The starting design is a nanobody directed at subunit IIA of a PTS sugar transporter from Pseudomonadota.

Target sequence: MGVVDILTPARITIDVHAASKKAVLEVLARLVTGDTSQLTPAQAFDGLIVRERLGSTGLGHGIAIPHARIEHLSVMVGAFLRTHSAVDFDAIDGKPVDLFFALIVPVDTTEQHLAMLANLARSFSDPKLVASLREVASTQMIHALLVGSSVEA

Starting nanobody: QVQLQESGGGLVQAGGSLRLSCAASGSTRNIILMGWYRQAPGKEREFVAGISLFGGTLYADSVKGRFTISRDNAKNTVYLQMNSLKPEDTAVYYCAVGLGLDGLGYPRNPKFANYWGQGTQVTVSS

The two are predicted to dock like this:
Amino acid sequence: MGVVDILTPARITIDVHAASKKAVLEVLARLVTGDTSQLTPAQAFDGLIVRERLGSTGLGHGIAIPHARIEHLSVMVGAFLRTHSAVDFDAIDGKPVDLFFALIVPVDTTEQHLAMLANLARSFSDPKLVASLREVASTQMIHALLVGSSVEA
Amino acid sequence: QVQLQESGGGLVQAGGSLRLSCAASGSTRNIILMGWYRQAPGKEREFVAGISLFGGTLYADSVKGRFTISRDNAKNTVYLQMNSLKPEDTAVYYCAVGLGLDGLGYPRNPKFANYWGQGTQVTVSS
Repeated sequence: MGVVDILTPARITIDVHAASKKAVLEVLARLVTGDTSQLTPAQAFDGLIVRERLGSTGLGHGIAIPHARIEHLSVMVGAFLRTHSAVDFDAIDGKPVDLFFALIVPVDTTEQHLAMLANLARSFSDPKLVASLREVASTQMIHALLVGSSVEA
Repeated sequence: QVQLQESGGGLVQAGGSLRLSCAASGSTRNIILMGWYRQAPGKEREFVAGISLFGGTLYADSVKGRFTISRDNAKNTVYLQMNSLKPEDTAVYYCAVGLGLDGLGYPRNPKFANYWGQGTQVTVSS
């Protein structure tokens, strides 16, 4: 399973004005539910905020991977958000976050099935990818960058 | 299946320094966060320091400015440089790793650490 299987251009948005962690998670909740009837944006938001309160998903260098296990979800769903201005997200390095890759997964998903998260996180350690994600102006280009960079096992 | 091996503990005078190491082996590809907890006699295990795959670092308030965490990704090894040691730093220090989604809860709740080392004793005498 790769990023191409969980992320579509329809679940990518850029230059969003969000002033808080809560606002970011609300946008992400709408993105991950926008093309499914399995759950509402409110259910996705509840999962994301509960998980975020256990420990920030901000990994450093302006990047976060908000995620949650969701009841009644049958497949993994990803979304990508670039905010207009970086947001205080309580990230591990204390710096604000402007790049968000959200992931919602079925409750029975094991850590062994989430090798993609580790590969995605590893891709975000590439400064060339991160610079490109901040510069490009189209969701199709964001999608191509994320799909192309995360095919390594 | 991740195995963690700590080293570098010992006895040191107050104001002294120690450097802890933790090497990870086995299925290490899913490690997102590596770091250290400590447990003093009669106390609960507490977070000390963590470092993400991106190099972002987090420290407990009680060690900020004195301890430095670093990571060698090629060796899958995390280090904790401990300076200006105090008697209250006396504890067993445990290396821990967080994998995947749940492992990012690790700095706030030790139950989210997926694998733990056996621990290395640090004793700071006055």

Numbering runs sequentially along each chain, without an antibody scheme. The nanobody's CDR1 lies against the target helix bearing Ala118 and Arg122, CDR2 covers the loop around Leu59 and reaches Ile92, and CDR3 meets Arg51, His67 and Arg69. All structures are computed, and every effect described reflects a prediction model's assessment of the interface rather than a measurement. Each candidate is compared with the working design, the best one so far.

## Position 57

Q: Binder Thr57 in CDR2 only grazes target Ile92 and Asp93. What does Thr57Ser do?

A: Predicted binding is essentially unchanged, and the starting design stays. Serine grazes the same residues, while binder Tyr106 picks up target Leu54 and Gly55. Threonine's methyl group seems dispensable.

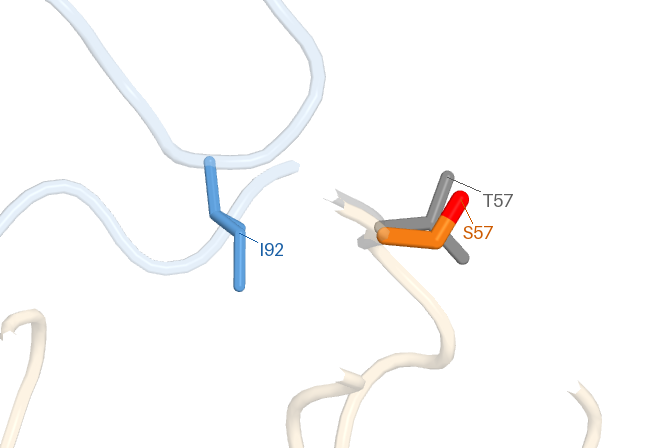
Thr57Ser beside target Ile92, with the old side chain gray, the new one orange and target residues blue. Dashes in these pictures mark polar contacts in a single prediction; the text follows the consensus of the predictions, so the two can differ.

## Positions 52 and 101

Q: Binder Ser52 hydrogen-bonds to the target's Leu59 backbone and touches Ile92. Binder Leu101 rests on target His67, Val105, Leu114 and Leu117, with backbone hydrogen bonds to Arg51 and His67. How does Ser52Tyr with Leu101Ile fare?

A: The pair is predicted to impair binding and is dropped. No reliable pose emerges, so contacts cannot explain the result. Tyrosine's bulk or isoleucine's branch near the backbone could be responsible.

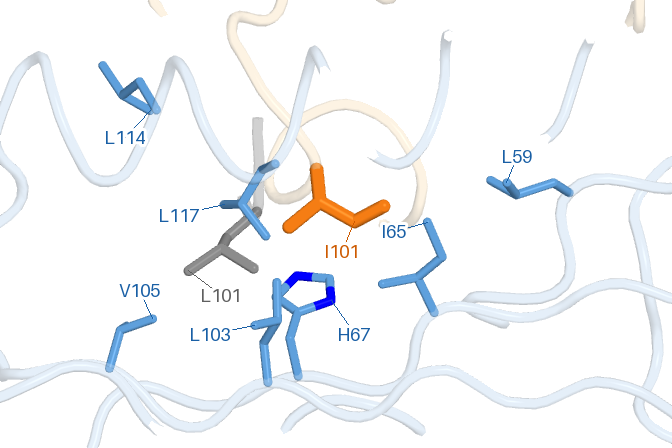
Leu101Ile among target residues including His67, Val105, Leu114 and Leu117.

## Positions 54 and 102

Q: Binder Phe54 contacts target Leu59, Gly60, His61, Ile63, Ala121, Phe124 and Ser125, and binder Asp102 forms a salt bridge with Arg69. What follows from Phe54Ala with Asp102Gly?

A: This candidate is predicted to improve binding greatly and becomes the working design. Ala54 touches only Leu59, and Gly102 has no steady partner. However, binder Ser52 now packs on target Leu59, binder Gly56 makes a backbone-to-backbone hydrogen bond with it, and binder Arg29 no longer sits close to the like charge of target Arg122. Removing the ring may let CDR2 settle against the target loop, though neither substitution is tested alone.

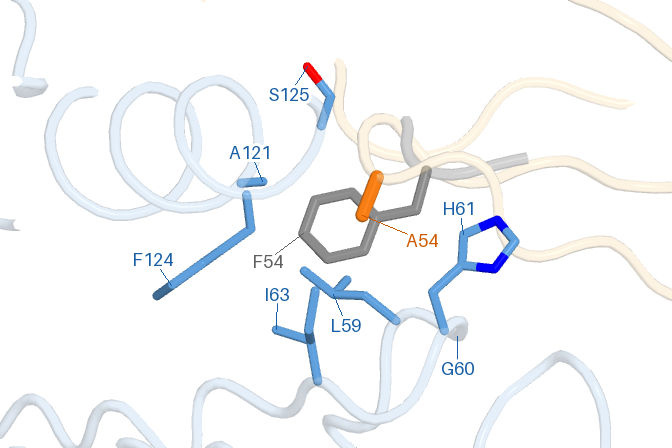
Phe54Ala with target residues including Leu59, His61, Ala121 and Phe124.

## Positions 101 and 102

Q: Binder Leu101 now packs on target His67 and Leu117, while Gly102 has no lasting contact. What about Leu101Phe with Gly102Asp?

A: Predicted binding holds level, so neither is kept. Phenylalanine additionally reaches target Arg69, Val105 and Leu114, and aspartate restores the Arg69 salt bridge. More contacts need not mean a better interface.

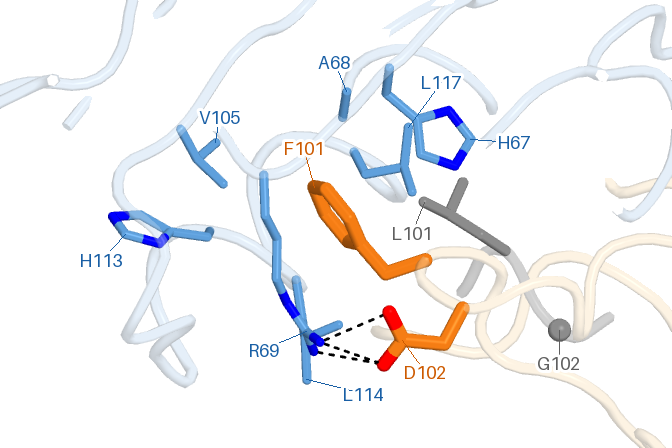
Leu101Phe and Gly102Asp near target His67, Arg69, Leu114 and Leu117.

## Position 58

Q: Binder Leu58 leans on target Ile92. Does Leu58Ile matter?

A: It makes no appreciable difference to predicted binding, and leucine stays. Isoleucine also meets Ile92, suggesting that this hydrophobic contact accepts either shape.

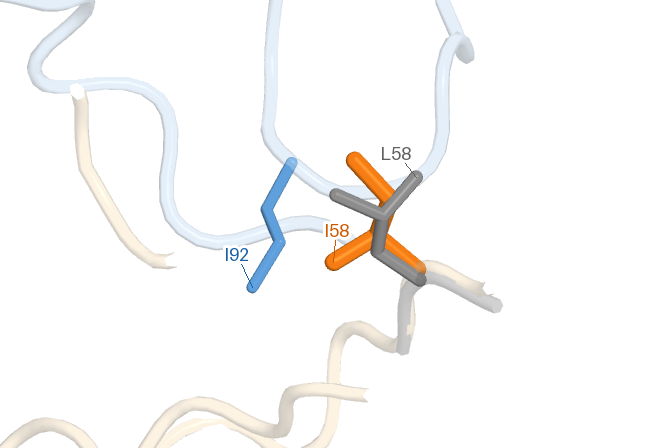
Leu58Ile next to target Ile92.

## Positions 54 and 58

Q: Binder Ala54 touches target Leu59, and binder Leu58 touches Ile92. What happens with Ala54Phe and Leu58Tyr?

A: Together they are predicted to impair binding severely and are discarded. The model cannot place the nanobody with confidence. Two aromatic rings may crowd CDR2, but there are no dependable contacts to show it.

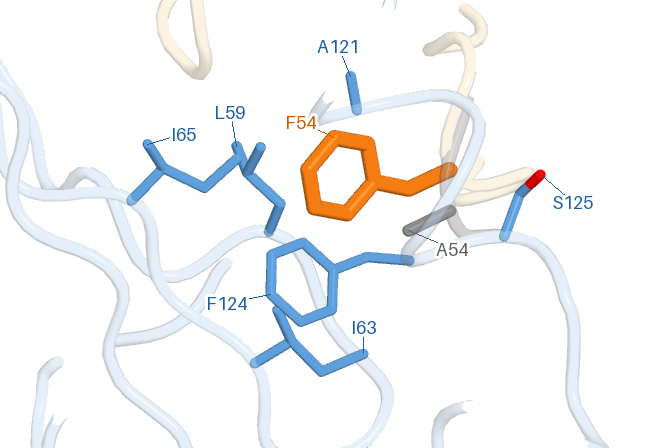
Ala54Phe with target residues including Leu59, Ile63, Ala121 and Phe124.

## Positions 99 and 102

Q: Neither Leu99 nor Gly102 in the binder's CDR3 holds a steady target contact. What do Leu99Glu and Gly102Asp bring?

A: They are predicted to improve binding, and both enter the working design. Asp102 now forms a salt bridge with target Arg51, and binder Leu101 gains Ile65. Glu99 has no stable partner, so any contribution is probably indirect, perhaps through loop shape or charge. Aspartate brought no net gain alongside Phe101, so it cannot simply take the credit.

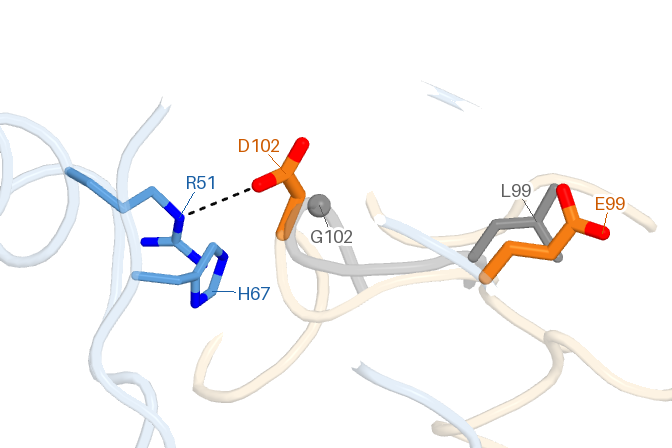
Leu99Glu and Gly102Asp with target Arg51 and His67.

## Positions 53 and 55

Q: Binder Leu53 lies on target Ala121 and Arg122, and the backbone of binder Gly55 hydrogen-bonds to His61. How do Leu53Arg and Gly55Ser perform?

A: The combination is predicted to impair binding sharply and is set aside. Both positions keep their contacts, but Arg53 brings positive charge close to target Arg122, which loses its hydrogen bond with the backbone of binder Arg29. Repulsion is plausible, although serine might also strain a turn suited to glycine.

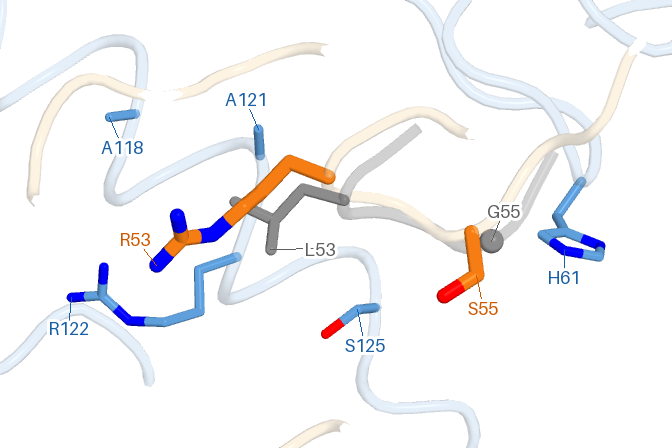
Leu53Arg and Gly55Ser near target His61, Ala121 and Arg122.

## Positions 52 and 54

Q: Binder Ser52 and Ala54 both touch target Leu59, the serine also bonding to its backbone. What is the effect of Ser52Thr with Ala54Phe?

A: Binding is predicted to suffer badly, so the working design stands. Thr52 keeps the hydrogen bond but packs on target Ile92 instead, Phe54 regains most of its original partners, and binder Asp102 switches from Arg51 back to Arg69. This resembles the starting arrangement, suggesting that the ring imposes a less favorable seating, though threonine may share the blame.

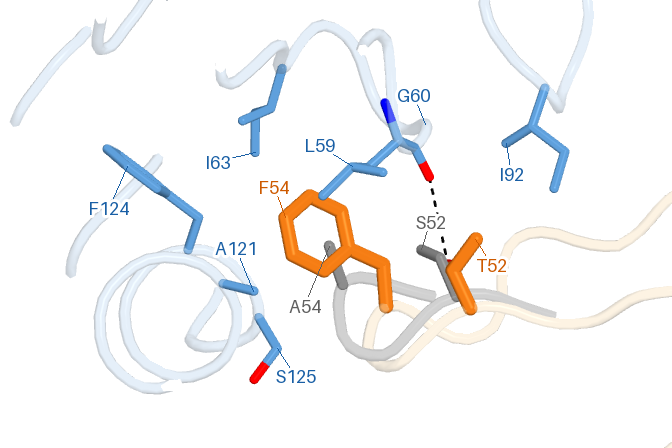
Ser52Thr and Ala54Phe with target residues including Leu59, Ile92 and Phe124.

## Position 101

Q: Binder Leu101 packs on target Leu59, Ile65, His67 and Leu117, with a backbone hydrogen bond to Arg51. What does Leu101Met change?

A: This single substitution is predicted to improve binding and is carried forward. Methionine gives up the hydrogen bond but keeps the packing and adds target Thr57, which binder Leu104 releases. Framework Asn73 also gains a hydrogen bond to target Ser125. A flexible, unbranched chain probably follows this largely hydrophobic surface better than leucine does.

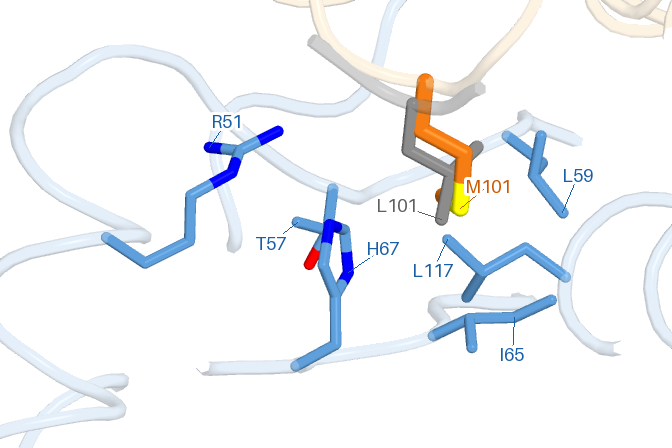
Leu101Met amid target Arg51, Thr57, Leu59, Ile65, His67 and Leu117.

## Positions 52 and 53

Q: Binder Ser52 holds target Leu59, while binder Leu53 covers Ala121 and Arg122. Where do Ser52Asn and Leu53Gln lead?

A: They are predicted to impair binding heavily, and neither is retained. Asn52 preserves serine's contacts, but Gln53 loses Arg122, and binder Met101 slips off target Thr57 and Leu59. Position 53 may need a nonpolar side chain, or the larger residue at 52 may shift the binder.

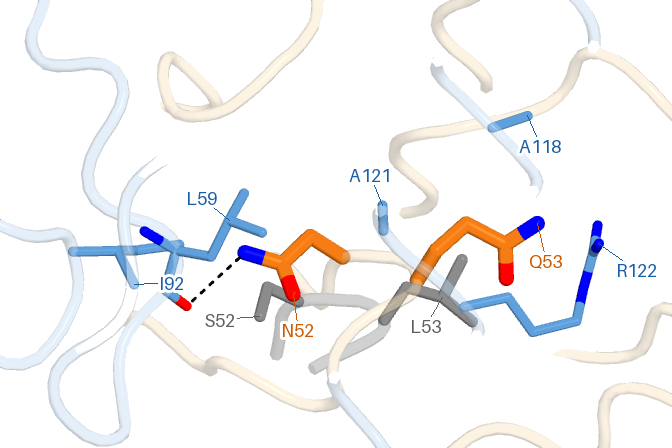
Ser52Asn and Leu53Gln with target residues including Leu59, Ala121 and Arg122.

## Positions 54 and 105

Q: Binder Ala54 contacts target Leu59, and binder Gly105 merely brushes the target's Gly55 and Ser56. What comes of Ala54Val with Gly105Asn?

A: The predicted effect is neutral, leaving the working design as it is. Valine adds target His61, Ala121 and Phe124, while Asn105 finds no steady partner. Position 54 seems to tolerate modest growth.

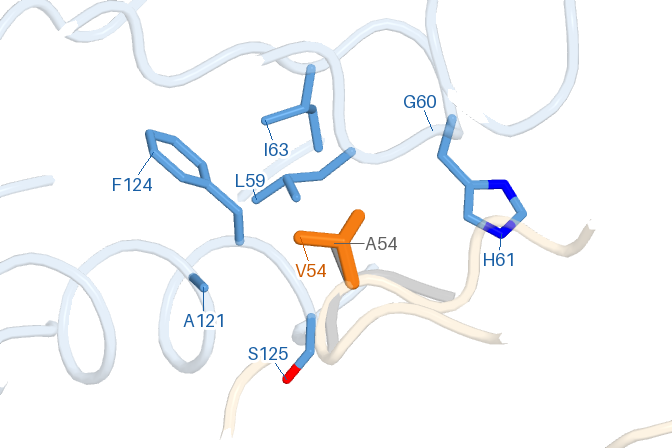
Ala54Val with target residues including Leu59, His61, Ala121 and Phe124.

## Positions 30 and 55

Q: Binder Asn30 rests on target Leu114, and binder Gly55 bonds through its backbone to His61. What about Asn30Gly with Gly55Asp?

A: This candidate is predicted to impair binding and is not adopted. Gly30 only skims target Leu114 and Ala118, while Asp55 keeps the His61 bond. Binder Arg29 loses its hydrogen bond to target Arg122, and binder Asn73 moves there from Ser125. Lost CDR1 packing or a less adaptable backbone at 55 could account for the decline.

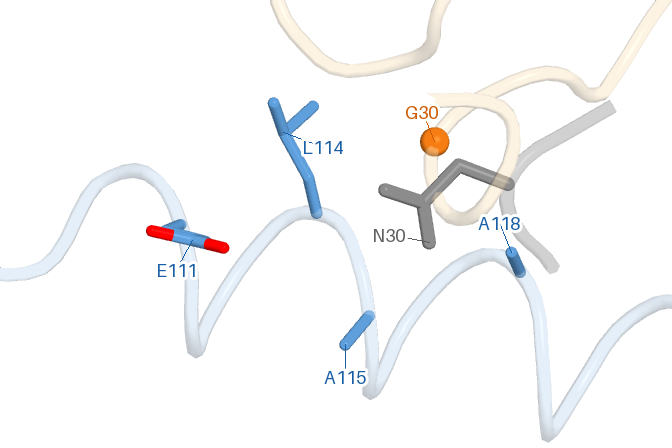
Asn30Gly near target Glu111, Leu114, Ala115 and Ala118.

## Positions 55 and 107

Q: Binder Gly55 bonds to target His61, and binder Pro107 sits against Ile92. How does Gly55Val with Pro107Glu do?

A: The pair is predicted to impair binding drastically and is rejected. Without a trustworthy pose, the cause stays open. Valine could restrict the CDR2 turn, while glutamate replaces a rigid hydrophobic contact with a charge.

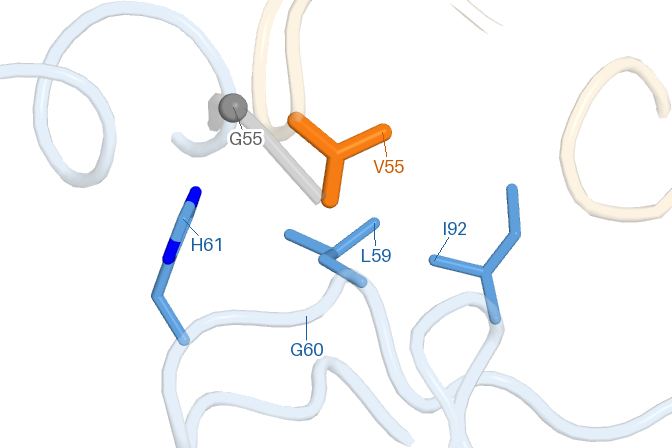
Gly55Val with target Leu59, Gly60, His61 and Ile92.

## Positions 32 and 58

Q: Binder Ile32 packs on target Ala118, and binder Leu58 on Ile92. What results from Ile32Phe with Leu58Ile?

A: A large loss of binding is predicted, so both are left out. Ile58 keeps Ile92, while Phe32 spreads over target Leu59, Leu117, Ala118 and Ala121. Binder Ser52 loses its packing on Leu59, and Met101 loses Leu117. Since Leu58Ile alone was neutral in an earlier working design, the ring is the likelier cause, apparently displacing its neighbors.

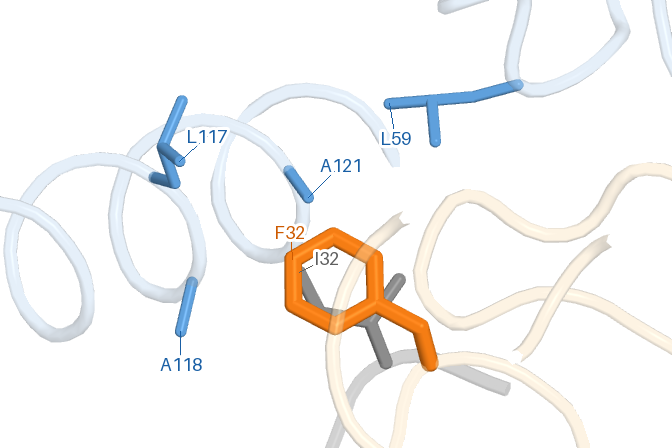
Ile32Phe against target Leu59, Leu117, Ala118 and Ala121.

## What this target wants

The best design carries Phe54Ala, Leu99Glu and Leu101Met, with Asp102 restored. Its interface is confidently modelled, and it is predicted to bind far better than the start.

Final nanobody: QVQLQESGGGLVQAGGSLRLSCAASGSTRNIILMGWYRQAPGKEREFVAGISLAGGTLYADSVKGRFTISRDNAKNTVYLQMNSLKPEDTAVYYCAVGEGMDGLGYPRNPKFANYWGQGTQVTVSS

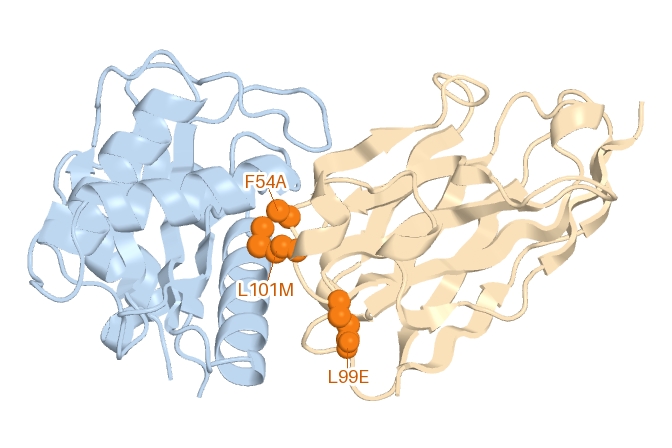
The final complex, with the target pale blue, the binder pale orange and side chains that differ from the start as orange spheres.

The predictions favor a compact CDR2 against the target's Leu59 loop: serine at binder position 52, alanine or possibly valine at 54, and glycines at 55 and 56 making backbone hydrogen bonds. In CDR3 they favor flexible, hydrophobic Met101 across target Leu59, Ile65, His67 and Leu117, with acidic Asp102 facing Arg51 and accompanied by Glu99. Moderately sized nonpolar side chains suit the remaining patches: binder Ile32 on target Ala118, Leu53 on Ala121 and Arg122, and Leu58 and Pro107 on Ile92.

The predictions argue against aromatic rings at binder positions 32 and 54, enlarging Ser52, replacing Gly55, and placing polar or positive residues at 53. These warnings all come from paired substitutions, so each remains an inference. Overall, the modelled interface rewards side chains that let the loops sit closely together on the target, even when bulkier ones would touch more of it.